Researcher: The target is a BFN domain-containing protein from the Bacteroidota/Chlorobiota group, possibly just one domain of it.

Target sequence: MKKKRLEIVGMSYSQSQTGAYALILGSPGEKRRLPIIIGGAEAQSIAMELEKMKPARPLTHDLFKSLADHFMISVKEVLINKFEEGIFFSVLLCEHLGEITEIDSRTSDAVAIALRFNCPIFVDEAILEEAGIVMEDEPIGEDPEADIELPKTRKSKSQYADFTEAQLNEMLKVAIEKENYEEASHLRDELSKRNLE

Starting nanobody, numbered sequentially: QVQLQESGGGLVQPGGSLRLSCAASGSTIGGNPVGWYRQAPGKQREPVAISFDGGVNGYAEPVKGRFTISRDNAQNKVYLQMNSLKPEDTAVYYCWLKRLSRVGKSWGQGTQVTVSS

Here is the predicted structure of the unmutated complex.
Amino acid sequence: MKKKRLEIVGMSYSQSQTGAYALILGSPGEKRRLPIIIGGAEAQSIAMELEKMKPARPLTHDLFKSLADHFMISVKEVLINKFEEGIFFSVLLCEHLGEITEIDSRTSDAVAIALRFNCPIFVDEAILEEAGIVMEDEPIGEDPEADIELPKTRKSKSQYADFTEAQLNEMLKVAIEKENYEEASHLRDELSKRNLE
Amino acid sequence: QVQLQESGGGLVQPGGSLRLSCAASGSTIGGNPVGWYRQAPGKQREPVAISFDGGVNGYAEPVKGRFTISRDNAQNKVYLQMNSLKPEDTAVYYCWLKRLSRVGKSWGQGTQVTVSS
């Protein structure tokens, strides 16, 4: 298994009907980007840390960090290790008293946690090959505070476009089984749009 | 083009209060992160506060507990209530807006805040 280090390239606040947010990951010298759809709460958590801000009350990921620190648990890295039906899965490699444990995590949470622990984020290269998109050539990490407009991302236009009706129905069933009713609503809306034609 | 115009700065004694206002035009603040940065003479700009739509706010450590950010999406305005001001808060304060599909922020021209006896 070959893994590649990623960094946060940016985060796009979508104007989709659902208010979805896109987290864009990439690495120096790599033209492909890994676009990850995340919820508003995870987006706020990530942006808060990127902007070096503290909320009035701890967010969930701040609480996780405090709990881990109190019990001398460190997160050594995040690995995005599975992409299945449009969903990214990650593991946290945690250390406590010299013991390594892998903990399953949504990738949005894993990134928010990685920022607080200042640990590296990796992806299985096969996943980058499968889910990565090529974006316009722009050097990663050379633009610390410039007010520069990013190239248009392809993800907001094609979130569901590459899935068949059968695939969307399966995603809907899974979303309901997992009680992800926000995603289920989005999927029903997309299916409804297709049936009107 | 997005335009941001700050107001409400001025001279205030230590321990005093000021309320900054930022009016946006050319883009809505609704749905977008908005906030404040400041720059003291000879220093780099530093974050002050951020507001997300939906009521979640964040503050830089030196101002937490003393400053309160708020927004009015209907009037397209952002506010910063600054209480218990200290001389260290003396700076030009800049409003900012992060628009969709942009890496950077749109900035205002700034308003001077001076905390001095």

Modeller: All structures and binding effects here are computed, not measured.

Researcher: What verdict would you give N32Y for binding the target?

Modeller: Favourable; predicted binding goes up. Asn32 in CDR1 has no steady contact, whereas tyrosine reaches the target's Gln15. The nanobody shifts, losing contacts with the target's Met48, Asp147 and Leu150, so the new ring may be only part of the explanation. This mutant becomes the current lead.

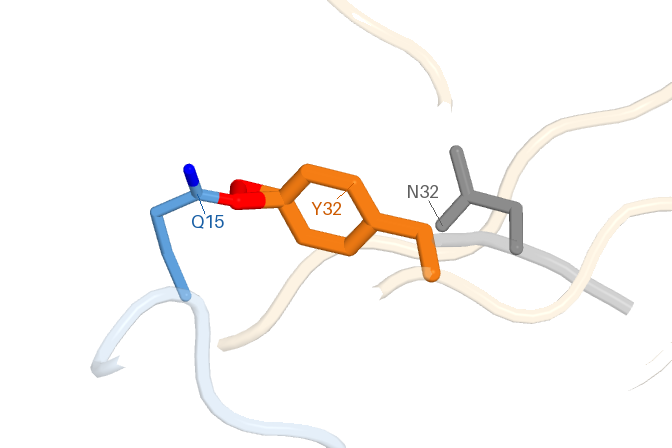
N32Y beside the target's Gln15, with the old side chain gray, the new one orange and target residues blue. In every panel, a dashed line is a polar contact in that particular model; the description keeps to bonds found in a majority of the models.

Researcher: Good or bad for binding: R102S?

Modeller: Neither, by prediction, so the current lead stays. This CDR3 position trades a salt bridge with the target's Glu149 for a graze of Ile140, while the binder's Phe52 regains Met48. The bridge seems dispensable.

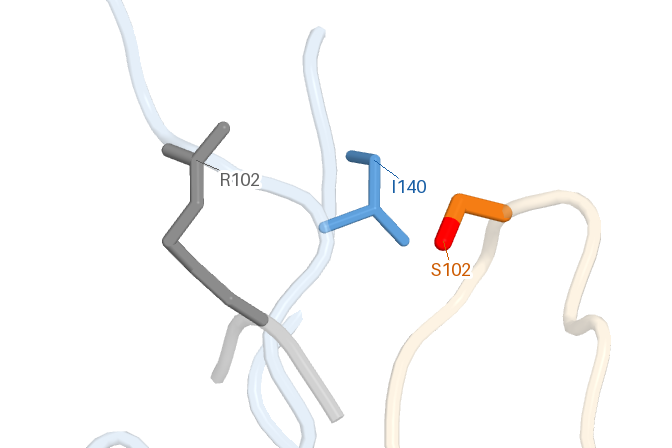
R102S near the target's Ile140, with the old binder laid onto the new pose.

Researcher: Is V103R tolerated without loss of affinity?

Modeller: Yes, with predicted affinity about unchanged. Like valine, arginine at this CDR3 position only brushes the target's Asp147, forming no salt bridge despite the opposite charges. It isn't adopted.

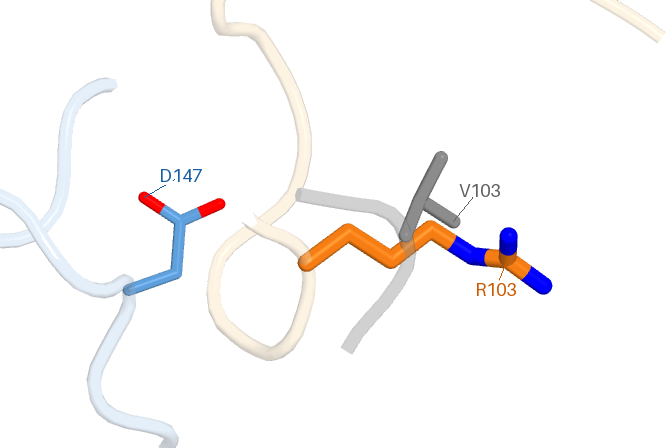
V103R near the target's Asp147, with the old binder laid onto the new pose.

Researcher: Is binding lost with F52W?

Modeller: No, it's preserved in the model. Phe52 in CDR2 rests against the target's helical Gln44 and Ala47. Tryptophan adds Tyr21 and Ala43 as the pose moves. A larger ring evidently fits but brings no clear gain, so phenylalanine stays.

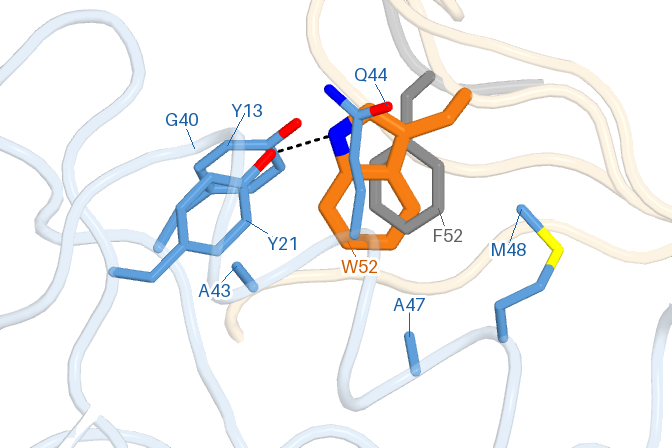
F52W among the target's Tyr21, Ala43, Gln44 and Ala47.

Researcher: Would G31Y with I50Y tighten or loosen the grip on the target?

Modeller: Loosen it greatly, the prediction says. In the current lead, Gly31 in CDR1 skims the target's Tyr21, and Ile50 in CDR2 lies against its Met53. Either tyrosine might crowd the interface, but the mutant has no reliable pose to inspect and is dropped.

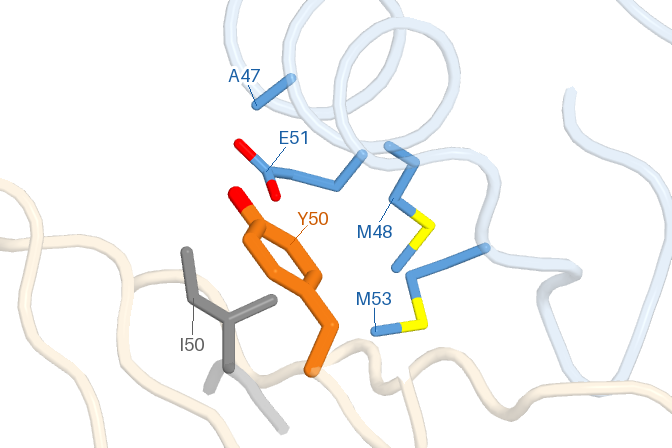
I50Y with the target's Ala47, Met48, Glu51 and Met53.

Researcher: What's your verdict on F52Y with K105R?

Modeller: Unfavourable; computed binding goes down, and neither is kept. The first adds a hydroxyl to the binder's ring beside the target's Gln44 and Ala47. The second replaces a CDR3 lysine that hardly reaches the target's Asp147. With the mutant's placement uncertain, contacts can't explain the decline.

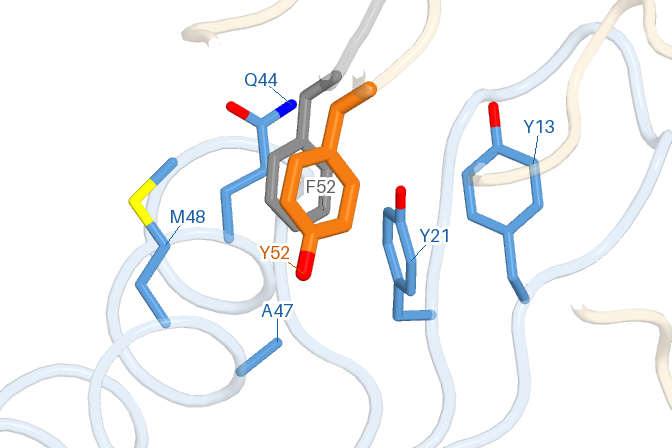
F52Y with the target's Gln44, Ala47 and Met48.

Researcher: Good or bad: V56Y with R102F?

Modeller: Very bad, as modelled, so both are discarded. Val56 in CDR2 lightly touches the target's Gln44, Met48 and Leu59, and the binder's Arg102 pairs with Glu149. Serine already made that bridge look expendable, so I suspect ring bulk at either site, though no dependable pose emerges.

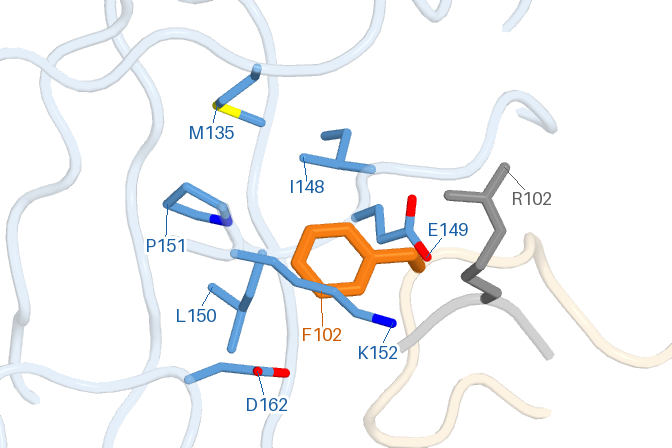
R102F near the target's Ile148, Glu149 and Leu150, with the mutant laid onto the earlier pose.

Researcher: Is F52R with V103L tolerated?

Modeller: No, much of the predicted affinity is lost, and the current lead stands. The binder's Val103 contributes little contact, while its Phe52 covers the target's helix around Ala47. Burying a charge there could be costly, but the pose is unresolved and neither replacement is isolated.

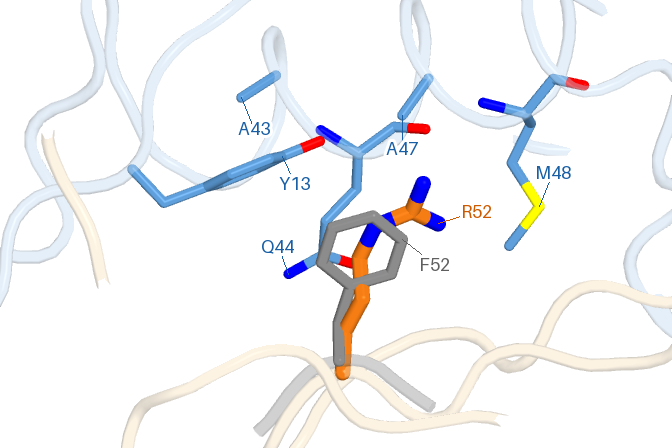
F52R near the target's Gln44 and Ala47, with the mutant laid onto the earlier pose.

Researcher: Is binding lost with F52Y and R99K?

Modeller: Yes, predicted binding declines, again without a trustworthy pose, and the pair is dropped. Arg99 in CDR3 only grazes the target's Tyr13, and lysine retains its charge. Both weakened mutants with binder Tyr52 cast suspicion on its hydroxyl, though each carries another replacement.

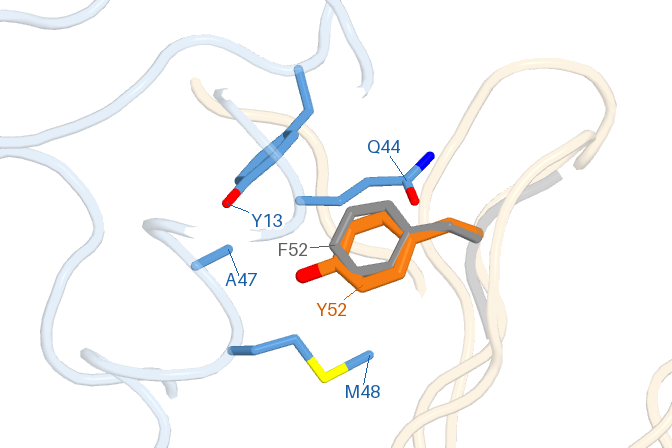
F52Y with the target's Tyr13, Gln44 and Ala47.

Researcher: Would F52M with G104E tighten or loosen the grip?

Modeller: Loosen it, in the model, so neither stays. The binder's Met52 contacts the target's Tyr21, Ala43 and Ala47 but leaves Gln44. Glu104 in CDR3 finds no stable partner where glycine skimmed the target's Asp147, perhaps because like charges repel. The shifted binder gains hydrogen bonds, but its Pro33 comes off the target's Tyr13.

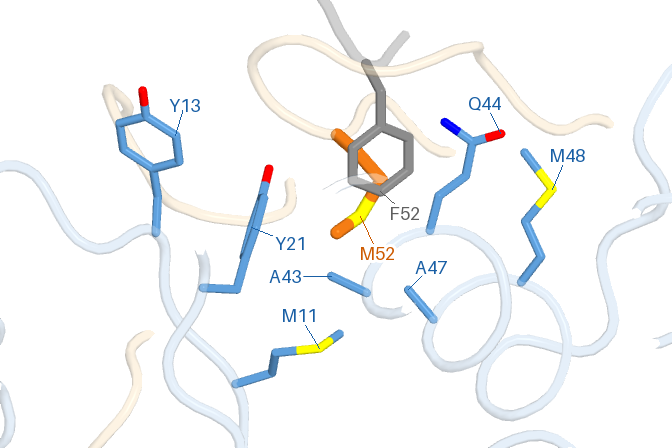
F52M among the target's Tyr21, Ala43 and Ala47.

Researcher: What verdict would you give P33L with L100F?

Modeller: Favourable; computed binding rises, making this the current lead. Leu33 in CDR1 keeps proline's contact with the target's Tyr13 and adds Glu51. In CDR3, Leu100 sits against the target's Ser12, whereas phenylalanine spans Gly10, Met11 and Ser12. The pose shifts, and the binder's Tyr37 loses its hydrogen bond to Glu51. Broader packing plausibly outweighs that, with the credit undivided.

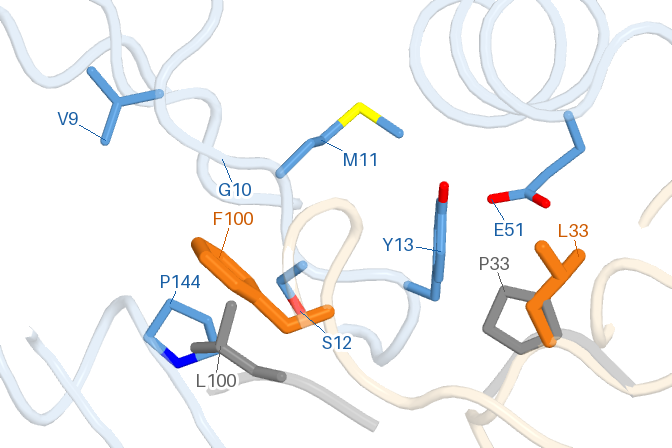
L100F and P33L near the target's Gly10 to Tyr13 and Glu51, with the old binder laid onto the new pose.

Researcher: Good or bad: V56I with R102S?

Modeller: Good, by prediction, and both enter the current lead. The binder's Ile56 keeps valine's backbone hydrogen bond to the target's Gln44 and now nestles against Gln44, Met48 and Leu59. Its Ser102 largely gives up arginine's contact with the target's Val9. Isoleucine's extra carbon may fill a greasy gap, although R102S was neutral alone only in an earlier pose.

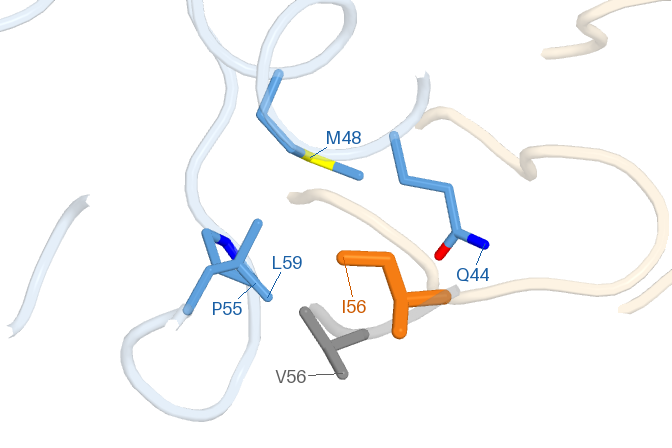
V56I among the target's Gln44, Met48 and Leu59.

Researcher: Is L33I with W96K tolerated?

Modeller: No, predicted affinity falls sharply, and both are rejected. The binder's Ile33 loses leucine's packing against the target's Tyr13 and Glu51. At the base of CDR3, Trp96 grazes Glu51, but lysine finds no lasting partner. The pose moves, perhaps because of isoleucine's earlier branching or because the loop loses tryptophan's support.

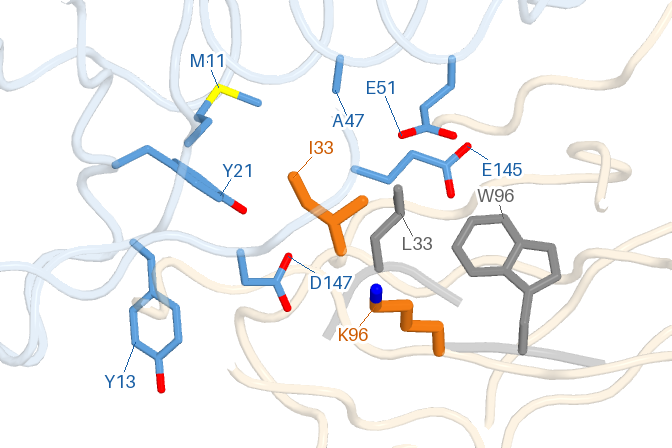
L33I and W96K near the target's Tyr13, Tyr21 and Glu51.

Researcher: Is binding lost with G31M and F100W?

Modeller: Yes, modelled binding drops steeply, so the current lead is unchanged. The binder's Met31 loses glycine's backbone hydrogen bond with the target's Ser14, and its Trp100 abandons Gly10, Met11, Ser12 and Ile140. Both settle against the target's Tyr13 in an altered pose, suggesting that at least one is too large.

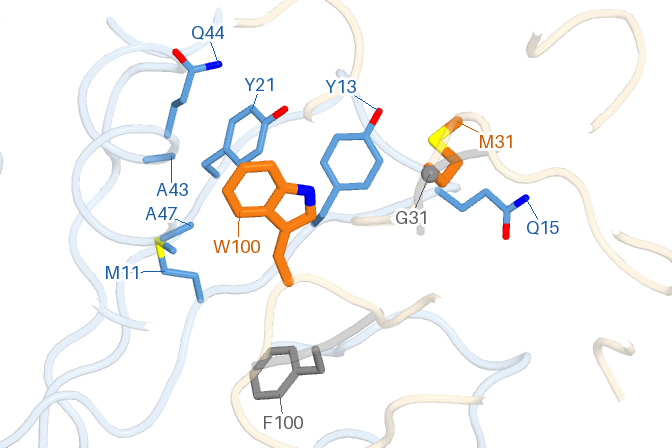
F100W and G31M near the target's Met11, Tyr13 and Tyr21.

Researcher: Would V103R with K105R tighten or loosen the grip?

Modeller: Tighten it, the model says, giving a new current lead. The binder's Arg103 reaches the target's Pro139, where valine had no steady contact. Its Arg105 forms a salt bridge with the target's Glu51, which lysine scarcely touched. Arginine's reach probably helps. Both appeared earlier in mutants that brought no gain, so context may matter.

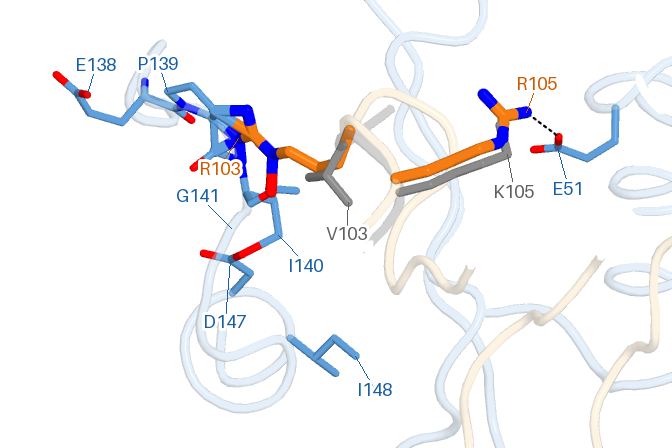
V103R and K105R with the target's Glu51 and Pro139.

Researcher: What's your verdict on K98S?

Modeller: Neutral; predicted binding is flat, and lysine stays. Lys98 in CDR3 lies against the target's Tyr13 and forms a salt bridge with Glu51, while serine merely brushes Tyr13. The contacts don't explain why this costs so little.

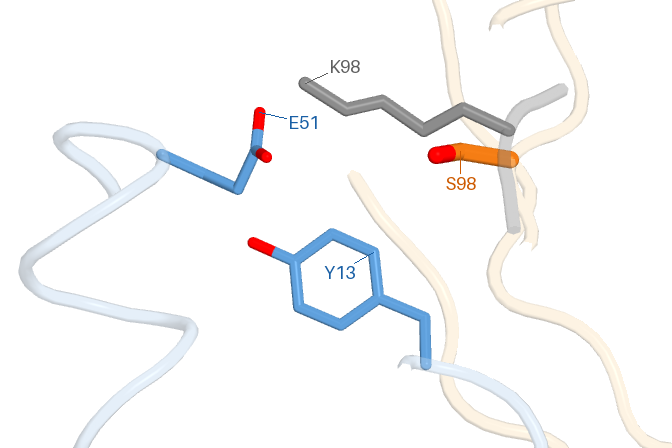
K98S with the target's Tyr13 and Glu51.

Researcher: Good or bad: I56S with F100L?

Modeller: Very bad in the prediction, so neither is kept. The binder's Ser56 retains the backbone bond to the target's Gln44 but loses the packing against Gln44, Met48 and Leu59. Its Leu100 contacts Met11 and Tyr21 in a shifted pose, leaving Gly10, Ser12 and Ile140. Shrinking both hydrophobic anchors probably buries too little surface.

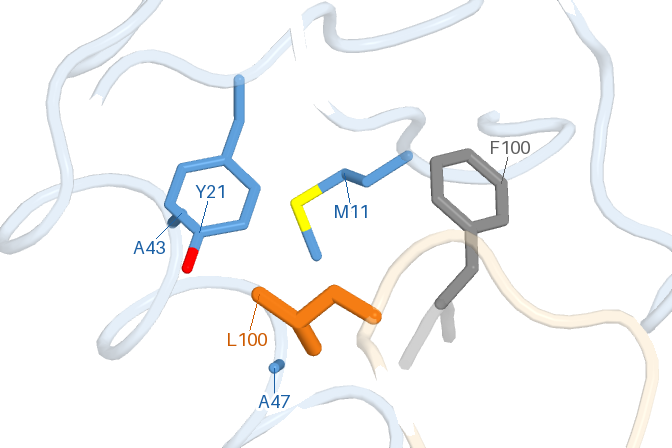
F100L near the target's Met11 and Tyr21, with the old binder laid onto the new pose.

Researcher: Is D53G with Y59V tolerated?

Modeller: Yes, with computed affinity about level, and the current lead stays. In CDR2, Asp53 and its glycine replacement both just skim the target. The binder's Val59 keeps tyrosine's backbone hydrogen bond with the target's Lys54 despite a pose shift, presumably because that bond needs no ring.

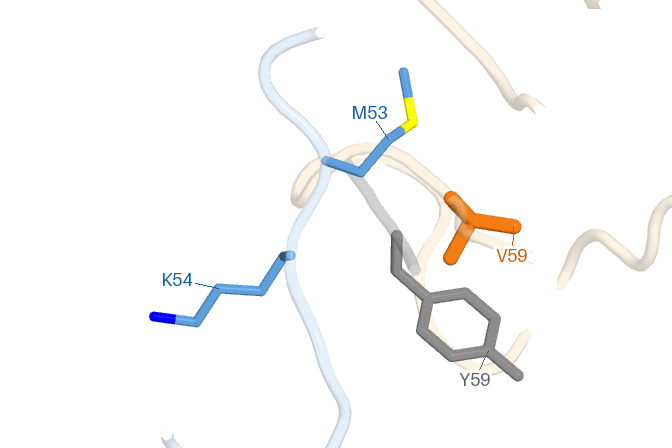
Y59V beside the target's Met53 and Lys54.

Researcher: Which design is best overall?

Modeller: The current lead, carrying N32Y, P33L, V56I, L100F, R102S, V103R and K105R. Its interface is confidently modelled, and its predicted binding is far better than the start's.

Final sequence: QVQLQESGGGLVQPGGSLRLSCAASGSTIGGYLVGWYRQAPGKQREPVAISFDGGINGYAEPVKGRFTISRDNAQNKVYLQMNSLKPEDTAVYYCWLKRFSSRGRSWGQGTQVTVSS

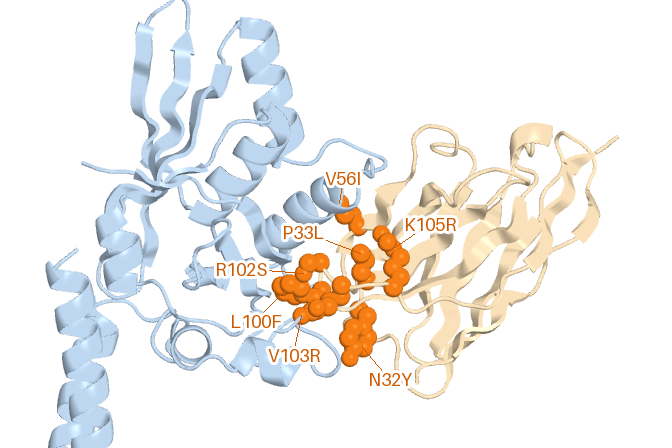
The final complex, with the target pale blue, the binder pale orange and side chains that differ from the start as orange spheres.

Researcher: What does this target want from a binder?

Modeller: The predictions favour hydrophobic CDR2 side chains over the target's helix and neighbouring loop: Ile50 against Met48 and Met53, Phe52 or tryptophan against Tyr21 and Ala47, and Ile56 against Met48 and Leu59. They favour the binder's Phe100 across the target's Gly10 to Ser12, Leu33 against Tyr13 and Glu51, and Gly31 bonding to Ser14. Long, positive side chains suit binder positions 103 and 105, reaching the target's Pro139 and Glu51. Tyrosine at 32 helps early, though its contact doesn't persist, and binder positions 53, 59 and 98 look forgiving.

The predictions argue against bulk at binder position 31, tyrosine at 50 or 56, tyrosine, arginine or methionine at 52, and either shrinking or enlarging Phe100. Those warnings all come from paired replacements, so each is tentative.